The target was a DUF6694 family lipoprotein from Alcanivorax, possibly a single domain of it.

Target sequence: MKGCVRLLFMMVALWLAGCAGPRIDGTSEESLLQTIDQVRASLPEDLHSQFNEALMLVAFSQIGQEYVAATSPEELAAAAEQVRSGLDSLSANQILRQARAIRAREQKMKSRESHRETP

Starting nanobody (VHH), numbered sequentially along the chain: QVQLVESGGGSVQAGGSLRLSCAASGRTDDTFAMAWFRQAPGKERENVAVIITPNGSTYYAESVKGRFTISRDNAKNTVYLQMNSLKPEDTAVYYCAATRGFSSSLDKPESYDYWGQGTQVTVSS

The predicted pose of the binder on its target:
């Protein structure tokens, strides 16, 4: 039962309050790309570029050393699966929110670095 | 959405160096990975190197490790392939490629959505 309501109000074709907007389906490469497009489209067009940047930041935060240390196609494949799994079920707003948290953490780290560099 | 233009190909003696460039334009902000592939006459297109766009992580085919370096200039949306210690076996058409997908097979051409037209590299013995 993936639908929120089996018996729909056919007259209105409602998206009930219990059904969240579109979410990433990270179970395959194809479903990921399709649902990224759907999730992006759920945002006003002027937020699409910000969403793209947030998506990449969130996706990449899942996979630190594995891509850097990858020495084989198999290791790259495992890292890609980690990204897909980490994005799975996220909405546009969750992606934007996670990206803001990551940026805030990175800015705090840069402030600490700048302080250390000054004797 | 993404257009890729390669440059820097040419002829060089064995042991020499070349630097290829791939200028990307369009919506490059949703690109996950960029790569170089090559195709010699009568052979299948094969991966040379991959760069993961957000953090610059890299992967190299065994045949080029230690000789080739992939890098990216984010400000110019340009990916480079520095090729040192070139061998006649490196002779091929080199292609730049890009993907939005978080693929399990970034070393496979099928994982890439966008391709350049290619640039010829010829290494004389």
């Amino acid at each position: 039962m993936k639908g929120c309501v089996r018996l729909l109000f056919m007259m209105v074709a409602l998206w009930l309050a219990g059904c969240a907007g579109p979410r990433i389906d990270g179970t395959s490469e194809e479903s990921l790309l399709q649902t990224i497009d759907q999730v992006r489209a759920s945002l006003p067009e002027d937020l699409h570029s910000q969403f793209n940047e947030a998506l990449m930041l969130v996706a990449f935060s899942q996979i630190g050393q594995e891509y850097v240390a990858a020495t084989s196609p198999e290791e790259l494949a495992a890292a890609a699966e980690q990204v897909r799994s980490g994005l799975d079920s996220l909405s546009a707003n969750q992606i934007l929110r996670q990206a803001r948290a990551i940026r805030a953490r990175e800015q705090k780290m840069k402030s600490r670095e700048s302080h250390r560099e000054t004797p | 959405q993404v257009q890729l233009v390669e440059s820097g190909g040419g002829s060089v003696q064995a042991g020499g160096s070349l630097r290829l460039s791939c200028a990307a334009s369009g919506r490059t902000d949703d690109t996950f990975a960029m790569a170089w592939f090559r195709q010699a006459p009568g052979k299948e297109r094969e991966n040379v190197a991959v760069i993961i766009t957000p953090n610059g992580s890299t992967y190299y085919a065994e045949s080029v490790k230690g000789r080739f370096t992939i890098s990216r200039d984010n400000a110019k949306n340009t990916v480079y392939l520095q090729m040192n210690s070139l061998k006649p076996e490196d002779t091929a058409v080199y292609y730049c490629a890009a993907t939005r997908g978080f693929s399990s097979s970034l070393d496979k051409p099928e994982s890439y959505d966008y391709w350049g037209q290619g640039t010829q590299v010829t290494v004389s013995s």

All structures and binding effects here are model predictions, and experiments might show otherwise.

The first variant, N55Y in CDR2, left computed binding about the same. The binder's Asn55 had rested against Phe60 on a target helix, and tyrosine did likewise. The larger ring found no new partner, and the starting design remained the reference.

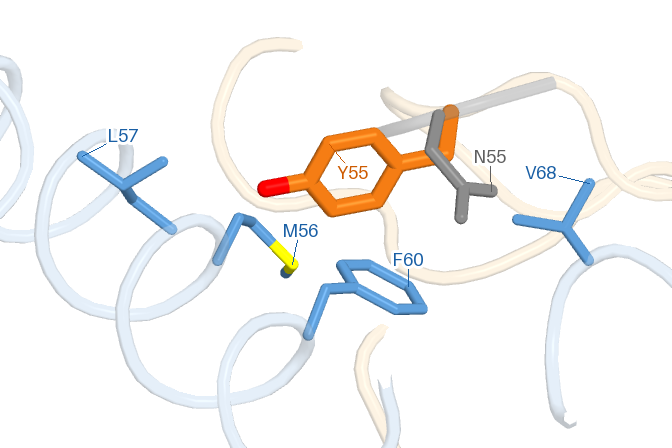
N55Y, with the old side chain in gray, the new one in orange and target residues Met56, Leu57, Phe60 and Val68 in blue. Throughout, dashed lines are the polar contacts of just the one model drawn; only those that persist from model to model count as bonds in the text.

L106S, in CDR3, was a predicted loss. The binder's Leu106 had only grazed target Tyr67, yet with serine the nanobody could not be placed reliably on the target. So light a contact hardly explains the result; the leucine may have supported the shape of CDR3.

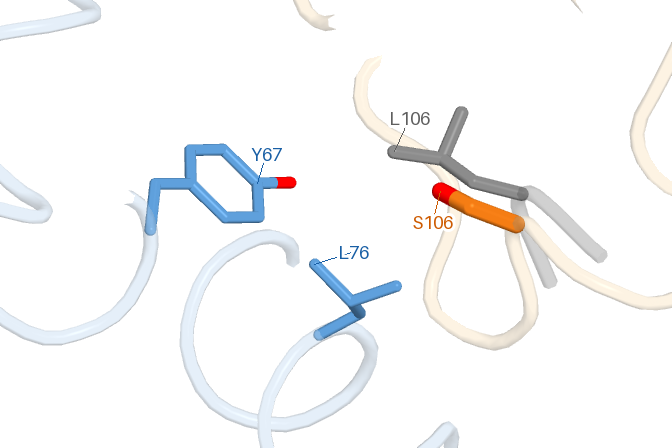
L106S beside target Tyr67 and Leu76.

With N55F, computed binding went down. The binder's Asn55 had lain against target Phe60, but the phenylalanine variant had no dependable bound arrangement. Since tyrosine had been tolerated, size alone was an unlikely cause. A wholly nonpolar ring may have suited this spot less well.

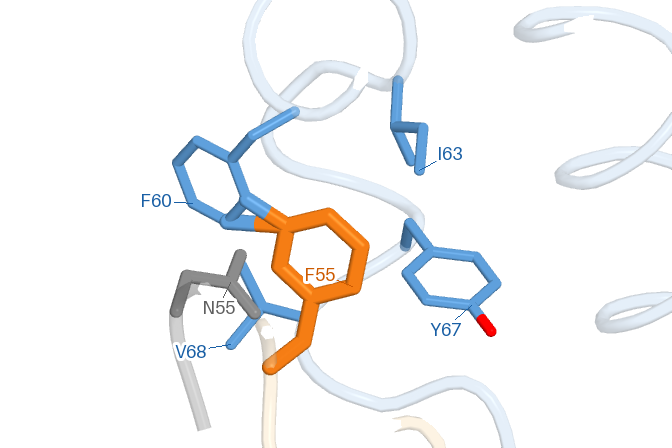
N55F with target Phe60, Ile63, Tyr67 and Val68.

Combining D30Y in CDR1 with Y59R in CDR2 gave a poorer predicted binder. The binder's Asp30 had formed a salt bridge with target Arg40 and touched Asn52, while its Tyr59 had covered target Thr71, Ser72, Pro73 and Leu76. The variant's placement was uncertain. Removing a charge pair and bringing a charge to a largely nonpolar patch could each have hurt, but their effects could not be separated.

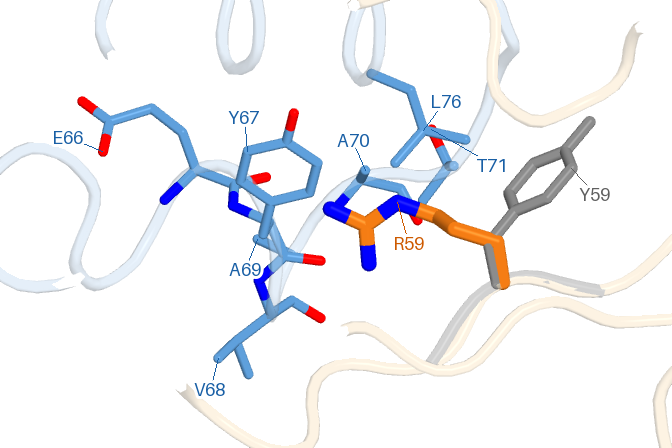
Y59R, with the variant laid onto the earlier design's pose, near target Glu66 through Thr71 and Leu76.

N55G improved the modelled interface and became the reference. Glycine kept only a faint contact with target Phe60, and the binder's Ser57 left target Tyr67. However, the binder's Thr58 gained backbone-to-backbone hydrogen bonds with Val68 and Ala70 in the target loop, and its Val50 reached target Leu76. Glycine adopts backbone angles that are difficult for other residues, which may have let CDR2 settle along that loop.

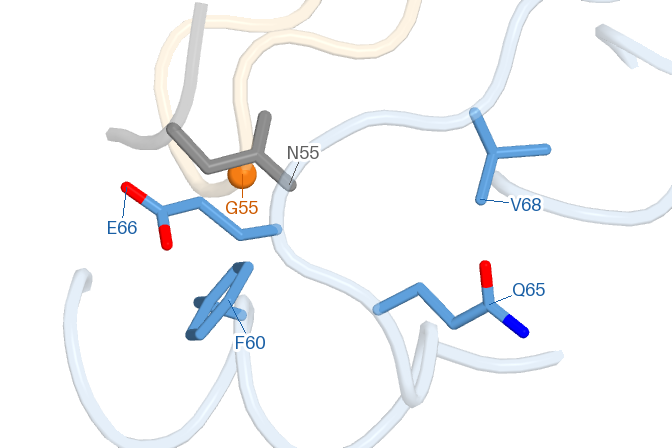
N55G near target Phe60, Gln65, Glu66 and Val68.

Y59L was predicted to weaken binding. In the reference, the binder's Tyr59 spanned target Ala70, Thr71, Ser72, Pro73 and Leu76, whereas leucine held no consistent contact. The new interactions of binder Thr58 and Val50 disappeared too. In this background, the broad ring seemed to help hold CDR2 against the target loop.

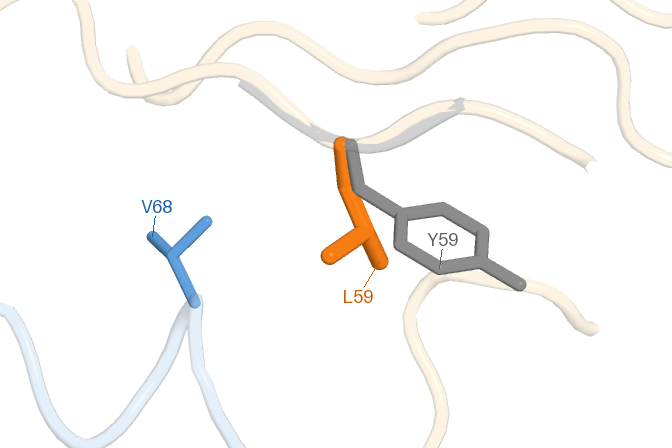
Y59L, with the old binder laid onto the new pose, near target Val68.

The CDR1 substitution D29S also made a poorer predicted binder. The binder's Asp29 had nestled against target Asn52 and hydrogen bonded to it. The shorter serine merely brushed target Met56, and binder Val50 lost target Leu76. Giving up the polar link to Asn52 was a plausible cause.

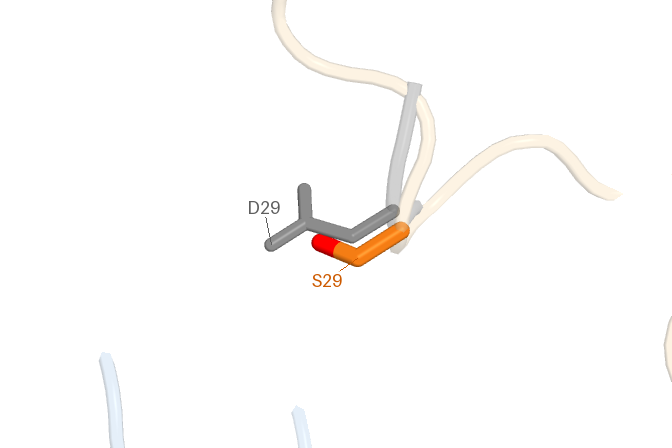
D29S, with the old binder laid onto the new pose and no target residue close enough to be drawn.

The modelled interface deteriorated with S104G in CDR3. The binder's Ser104 had hydrogen bonded to target Glu29 through both backbone and side chain while touching Ala77. Glycine had only a backbone hydrogen bond with Ala77, and the contact between binder Val50 and target Leu76 was again lost. A small hydroxyl is a good partner for a carboxylate, and the replacement bond apparently did not compensate.

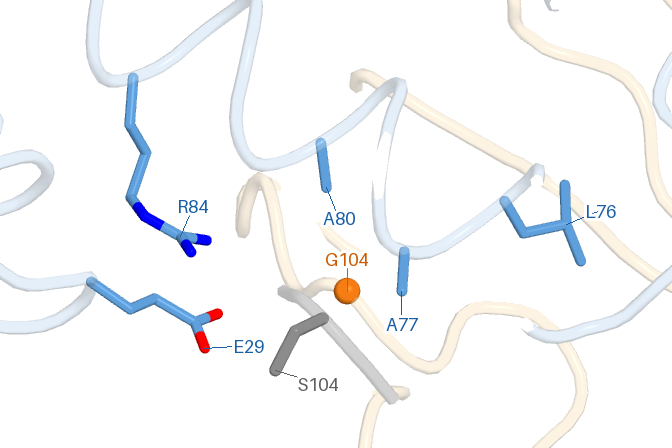
S104G among target Glu29, Leu76, Ala77, Ala80 and Arg84.

T31I and F32Y, made together in CDR1, produced a predicted gain, and this variant became the reference. The binder's Ile31 skimmed target Met56 just as threonine had. Its Tyr32 lightly touched target Met56, Ile63, Ala80 and Val83, where phenylalanine had reached only Val83. Binder Val50 lost target Leu76, and binder Arg100 lost both its salt bridge with target Asp37 and its proximity to the like-charged Arg40. These mixed changes did not clearly explain the gain, and neither substitution could be credited alone.

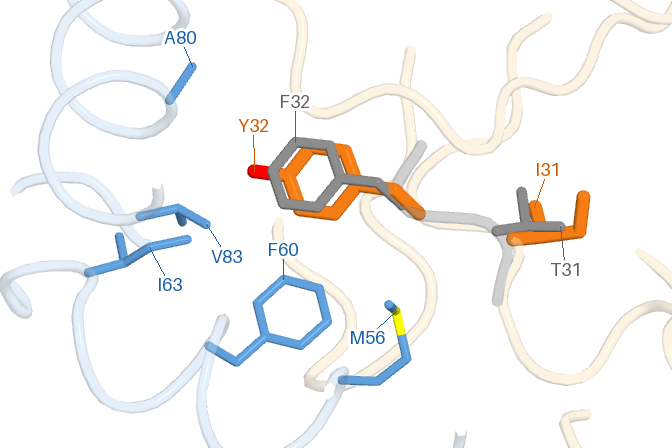
T31I and F32Y with target Met56, Phe60, Ile63, Ala80 and Val83.

Y59L, tried on this new reference, sent computed binding sharply down. The binder's Leu59 retained tyrosine's contacts with target Thr71, Ser72, Pro73 and Leu76 but lost Ala70. Binder Thr58 again lost its backbone hydrogen bonds to target Val68 and Ala70, and binder Asp29 came near the similarly charged target Glu53. The cost probably lay more in the disturbed backbone pairing than in leucine's own packing.

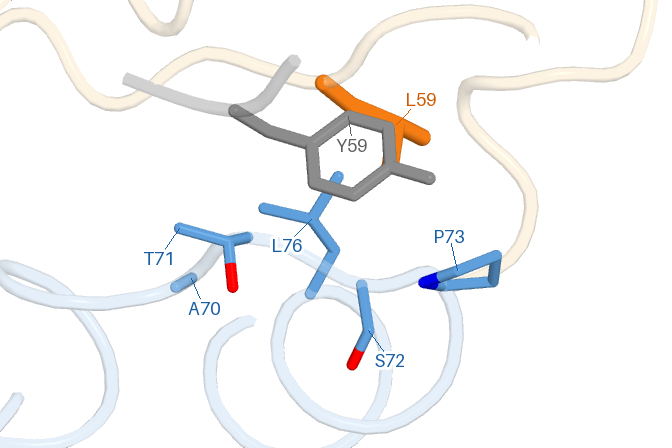
Y59L against target Ala70, Thr71, Ser72, Pro73 and Leu76.

Pairing D29S with I52L in CDR2 made little difference to predicted binding, so the reference stayed. The binder's Asp29 had hydrogen bonded to target Ser49 and Asn52 and lain against the latter; serine kept just the bond to Asn52. The binder's Leu52 met target Phe60, where isoleucine had lacked a stable partner, and binder Lys65 lost a hydrogen bond to the backbone of target Thr71. The new packing may have offset the losses, or serine may have cost less because it still reached Asn52.

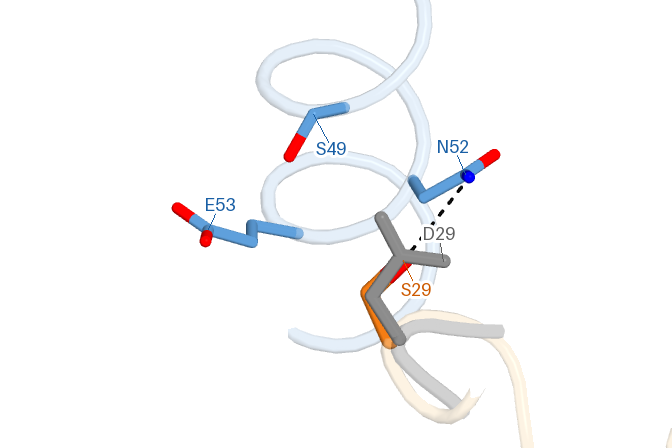
D29S beside target Ser49, Asn52 and Glu53.

D29H was a large predicted loss. Histidine lay against target Asn52 and Glu53 but made neither of the hydrogen bonds that the binder's Asp29 had formed with Ser49 and Asn52. Together with the serine variants, this suggested that hydrogen bonding to this helix was worth more here than added bulk.

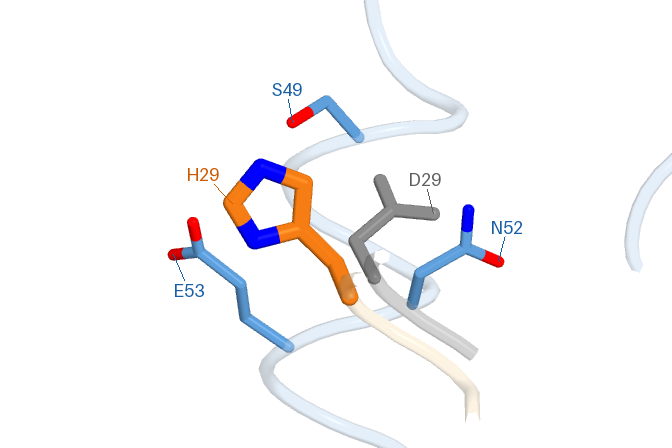
D29H beside target Ser49, Asn52 and Glu53.

P54R in CDR2 was predicted to strengthen binding and was carried forward as the reference. Like proline, the binder's Arg54 sat against target Met56 and Phe60, presumably using the nonpolar stem of its side chain. Binder Asp30 gained contact with target Met56, and binder Ile52 with target Leu76. Meanwhile, binder Asp29 lost its hydrogen bond to target Ser49, and binder Ser57 and Thr58 lost their links to target Val68. With no new salt bridge, the gain may have come from CDR2 reseating once the rigid proline was gone.

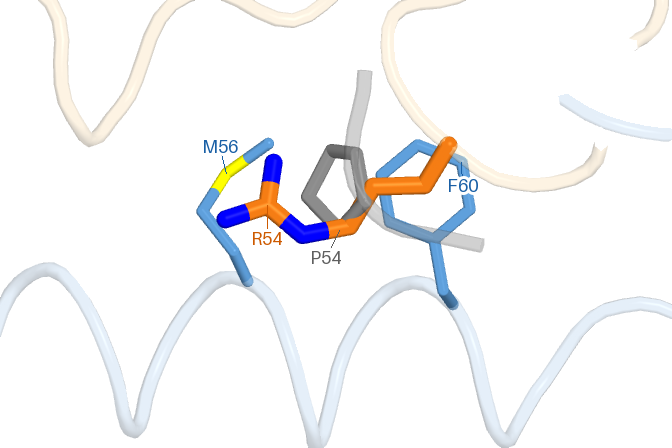
P54R against target Met56 and Phe60.

On the reference containing Arg54, Y59L gave a better predicted binder and became the reference in turn. The binder's Tyr59 had by then been touching only target Pro73 and Leu76. Leucine kept both and added Ser72, with no losses elsewhere. The earlier leucine variants had given up broader tyrosine contacts and the Thr58 backbone bonds. After P54R, the ring apparently no longer played that supporting role, and a smaller nonpolar side chain fitted well.

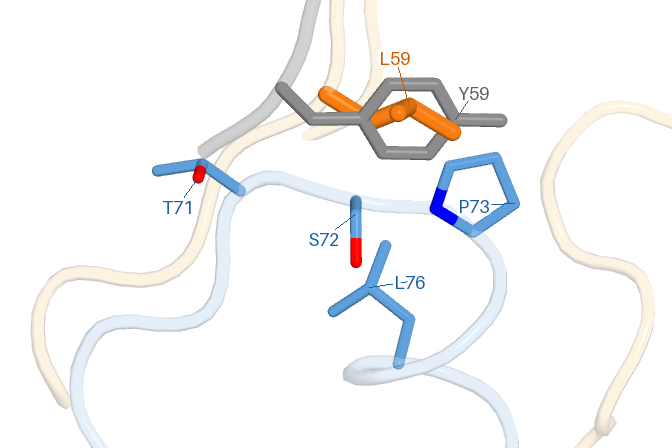
Y59L with target Thr71, Ser72, Pro73 and Leu76.

F102W in CDR3 made the modelled interface deteriorate severely. The binder's Phe102 had occupied a hydrophobic pocket formed by target Leu32, Ile36, Met56, Ala59, Val83 and Leu87, with its backbone hydrogen bonded to Arg84. With tryptophan, no trustworthy complex emerged. The indole was probably too large for this space between the helices.

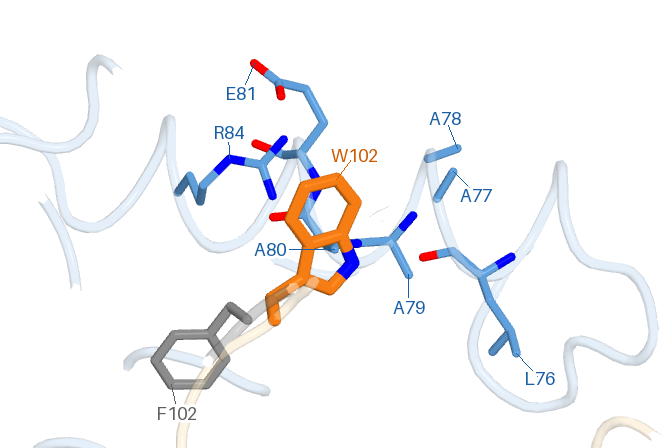
F102W, with the variant laid onto the earlier design's pose, near target Leu76 through Glu81 and Arg84.

Computed binding fell steeply with R27Q in CDR1. The binder's Arg27 had been close to target Arg40, a pairing that would normally be repulsive. Glutamine removed it and lightly touched target Asn52, while binder Asp29 regained its hydrogen bond to target Ser49. These contacts did not explain the loss, a reminder that an awkward-looking charge pair is not necessarily worth removing.

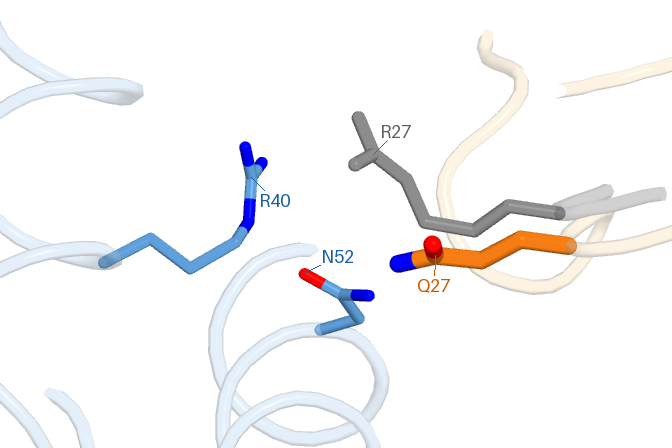
R27Q near target Arg40 and Asn52.

G101I in CDR3 resulted in a predicted loss. The binder's Gly101 had only brushed target Leu33, whereas isoleucine pressed against both Leu33 and Glu29. However, binder Ser104 lost its side-chain hydrogen bond to target Glu29. As with S104G, the outcome suggested that this bond mattered, here more than the added packing.

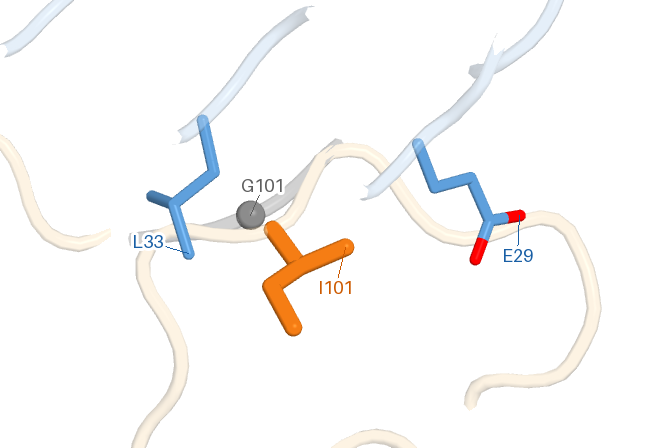
G101I against target Glu29 and Leu33.

S57V in CDR2 yielded a much poorer predicted binder. The binder's Ser57 had hydrogen bonded to the backbone of target Tyr67, Val68 and Ala70 and rested on Ala70. Valine, lacking a hydroxyl, only lay against Val68. The backbone bonds from binder Gly56 to target Val68 and from binder Thr58 to target Ala70 also vanished. Serine thus appeared to hold together a polar network along the target loop.

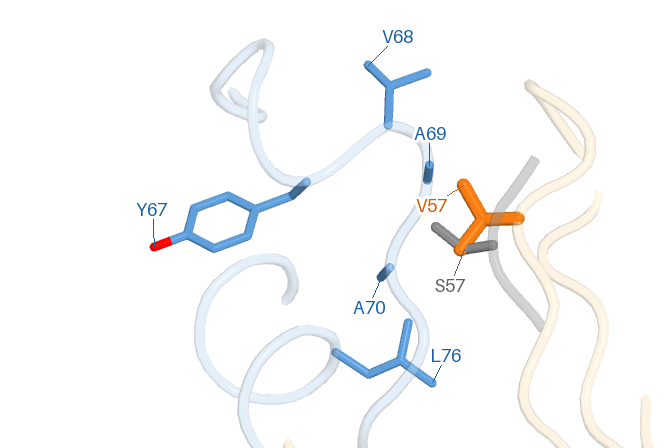
S57V with target Tyr67, Val68, Ala69, Ala70 and Leu76.

The best design overall carried T31I, F32Y, P54R, N55G and Y59L. It was a far better predicted binder than the starting nanobody, and its interface was modelled with confidence.

Final sequence: QVQLVESGGGSVQAGGSLRLSCAASGRTDDIYAMAWFRQAPGKERENVAVIITRGGSTLYAESVKGRFTISRDNAKNTVYLQMNSLKPEDTAVYYCAATRGFSSSLDKPESYDYWGQGTQVTVSS

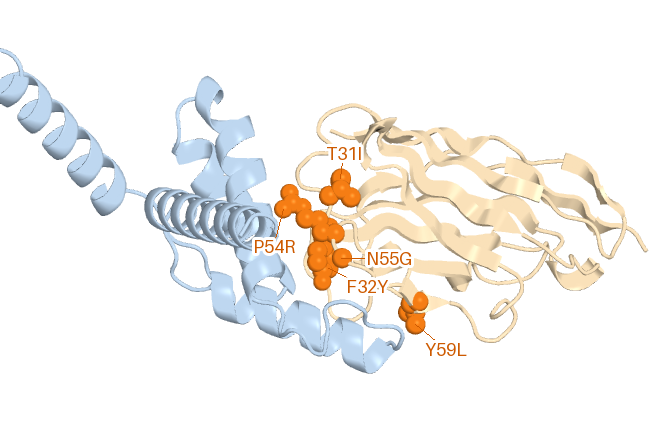
The whole final complex, with the target in pale blue, the binder in pale orange and the side chains that differ from the start as orange spheres.

For this target, the predictions favored a CDR3 that placed Phe102 in the hydrophobic pocket between the helices. Beside it, they favored the small hydroxyl of Ser104, which hydrogen bonded to target Glu29 and Arg84. Tryptophan at binder position 102, isoleucine in place of Gly101, glycine at 104 and serine in place of Leu106 were all disfavored.

In CDR2, the predictions favored glycine at 55 and serine at 57, with binder Gly56, Ser57 and Thr58 bonding to the exposed backbone of the target loop from Tyr67 to Ala70. Substitutions that broke this pairing, such as valine at 57, were best avoided. Binder Arg54 covered target Met56 and Phe60, and binder Ile52 met target Phe60 and Leu76. Position 59 called for a nonpolar surface against target Pro73 and Leu76, with leucine preferred to tyrosine only once Arg54 was present.

In CDR1, the predictions favored Ile31 and Tyr32 as a pair, the tyrosine ending up against target Phe60. They also favored keeping Arg27, despite its like-charged neighbor, and a small polar residue at 29 facing target Asn52, with aspartate the safest choice and histidine one to avoid. Binder Asp30 retained its salt bridge with target Arg40, although it was never tested alone. Overall, the predictions favored a snug pocket anchor and intact hydrogen bonds over extra hydrophobic bulk.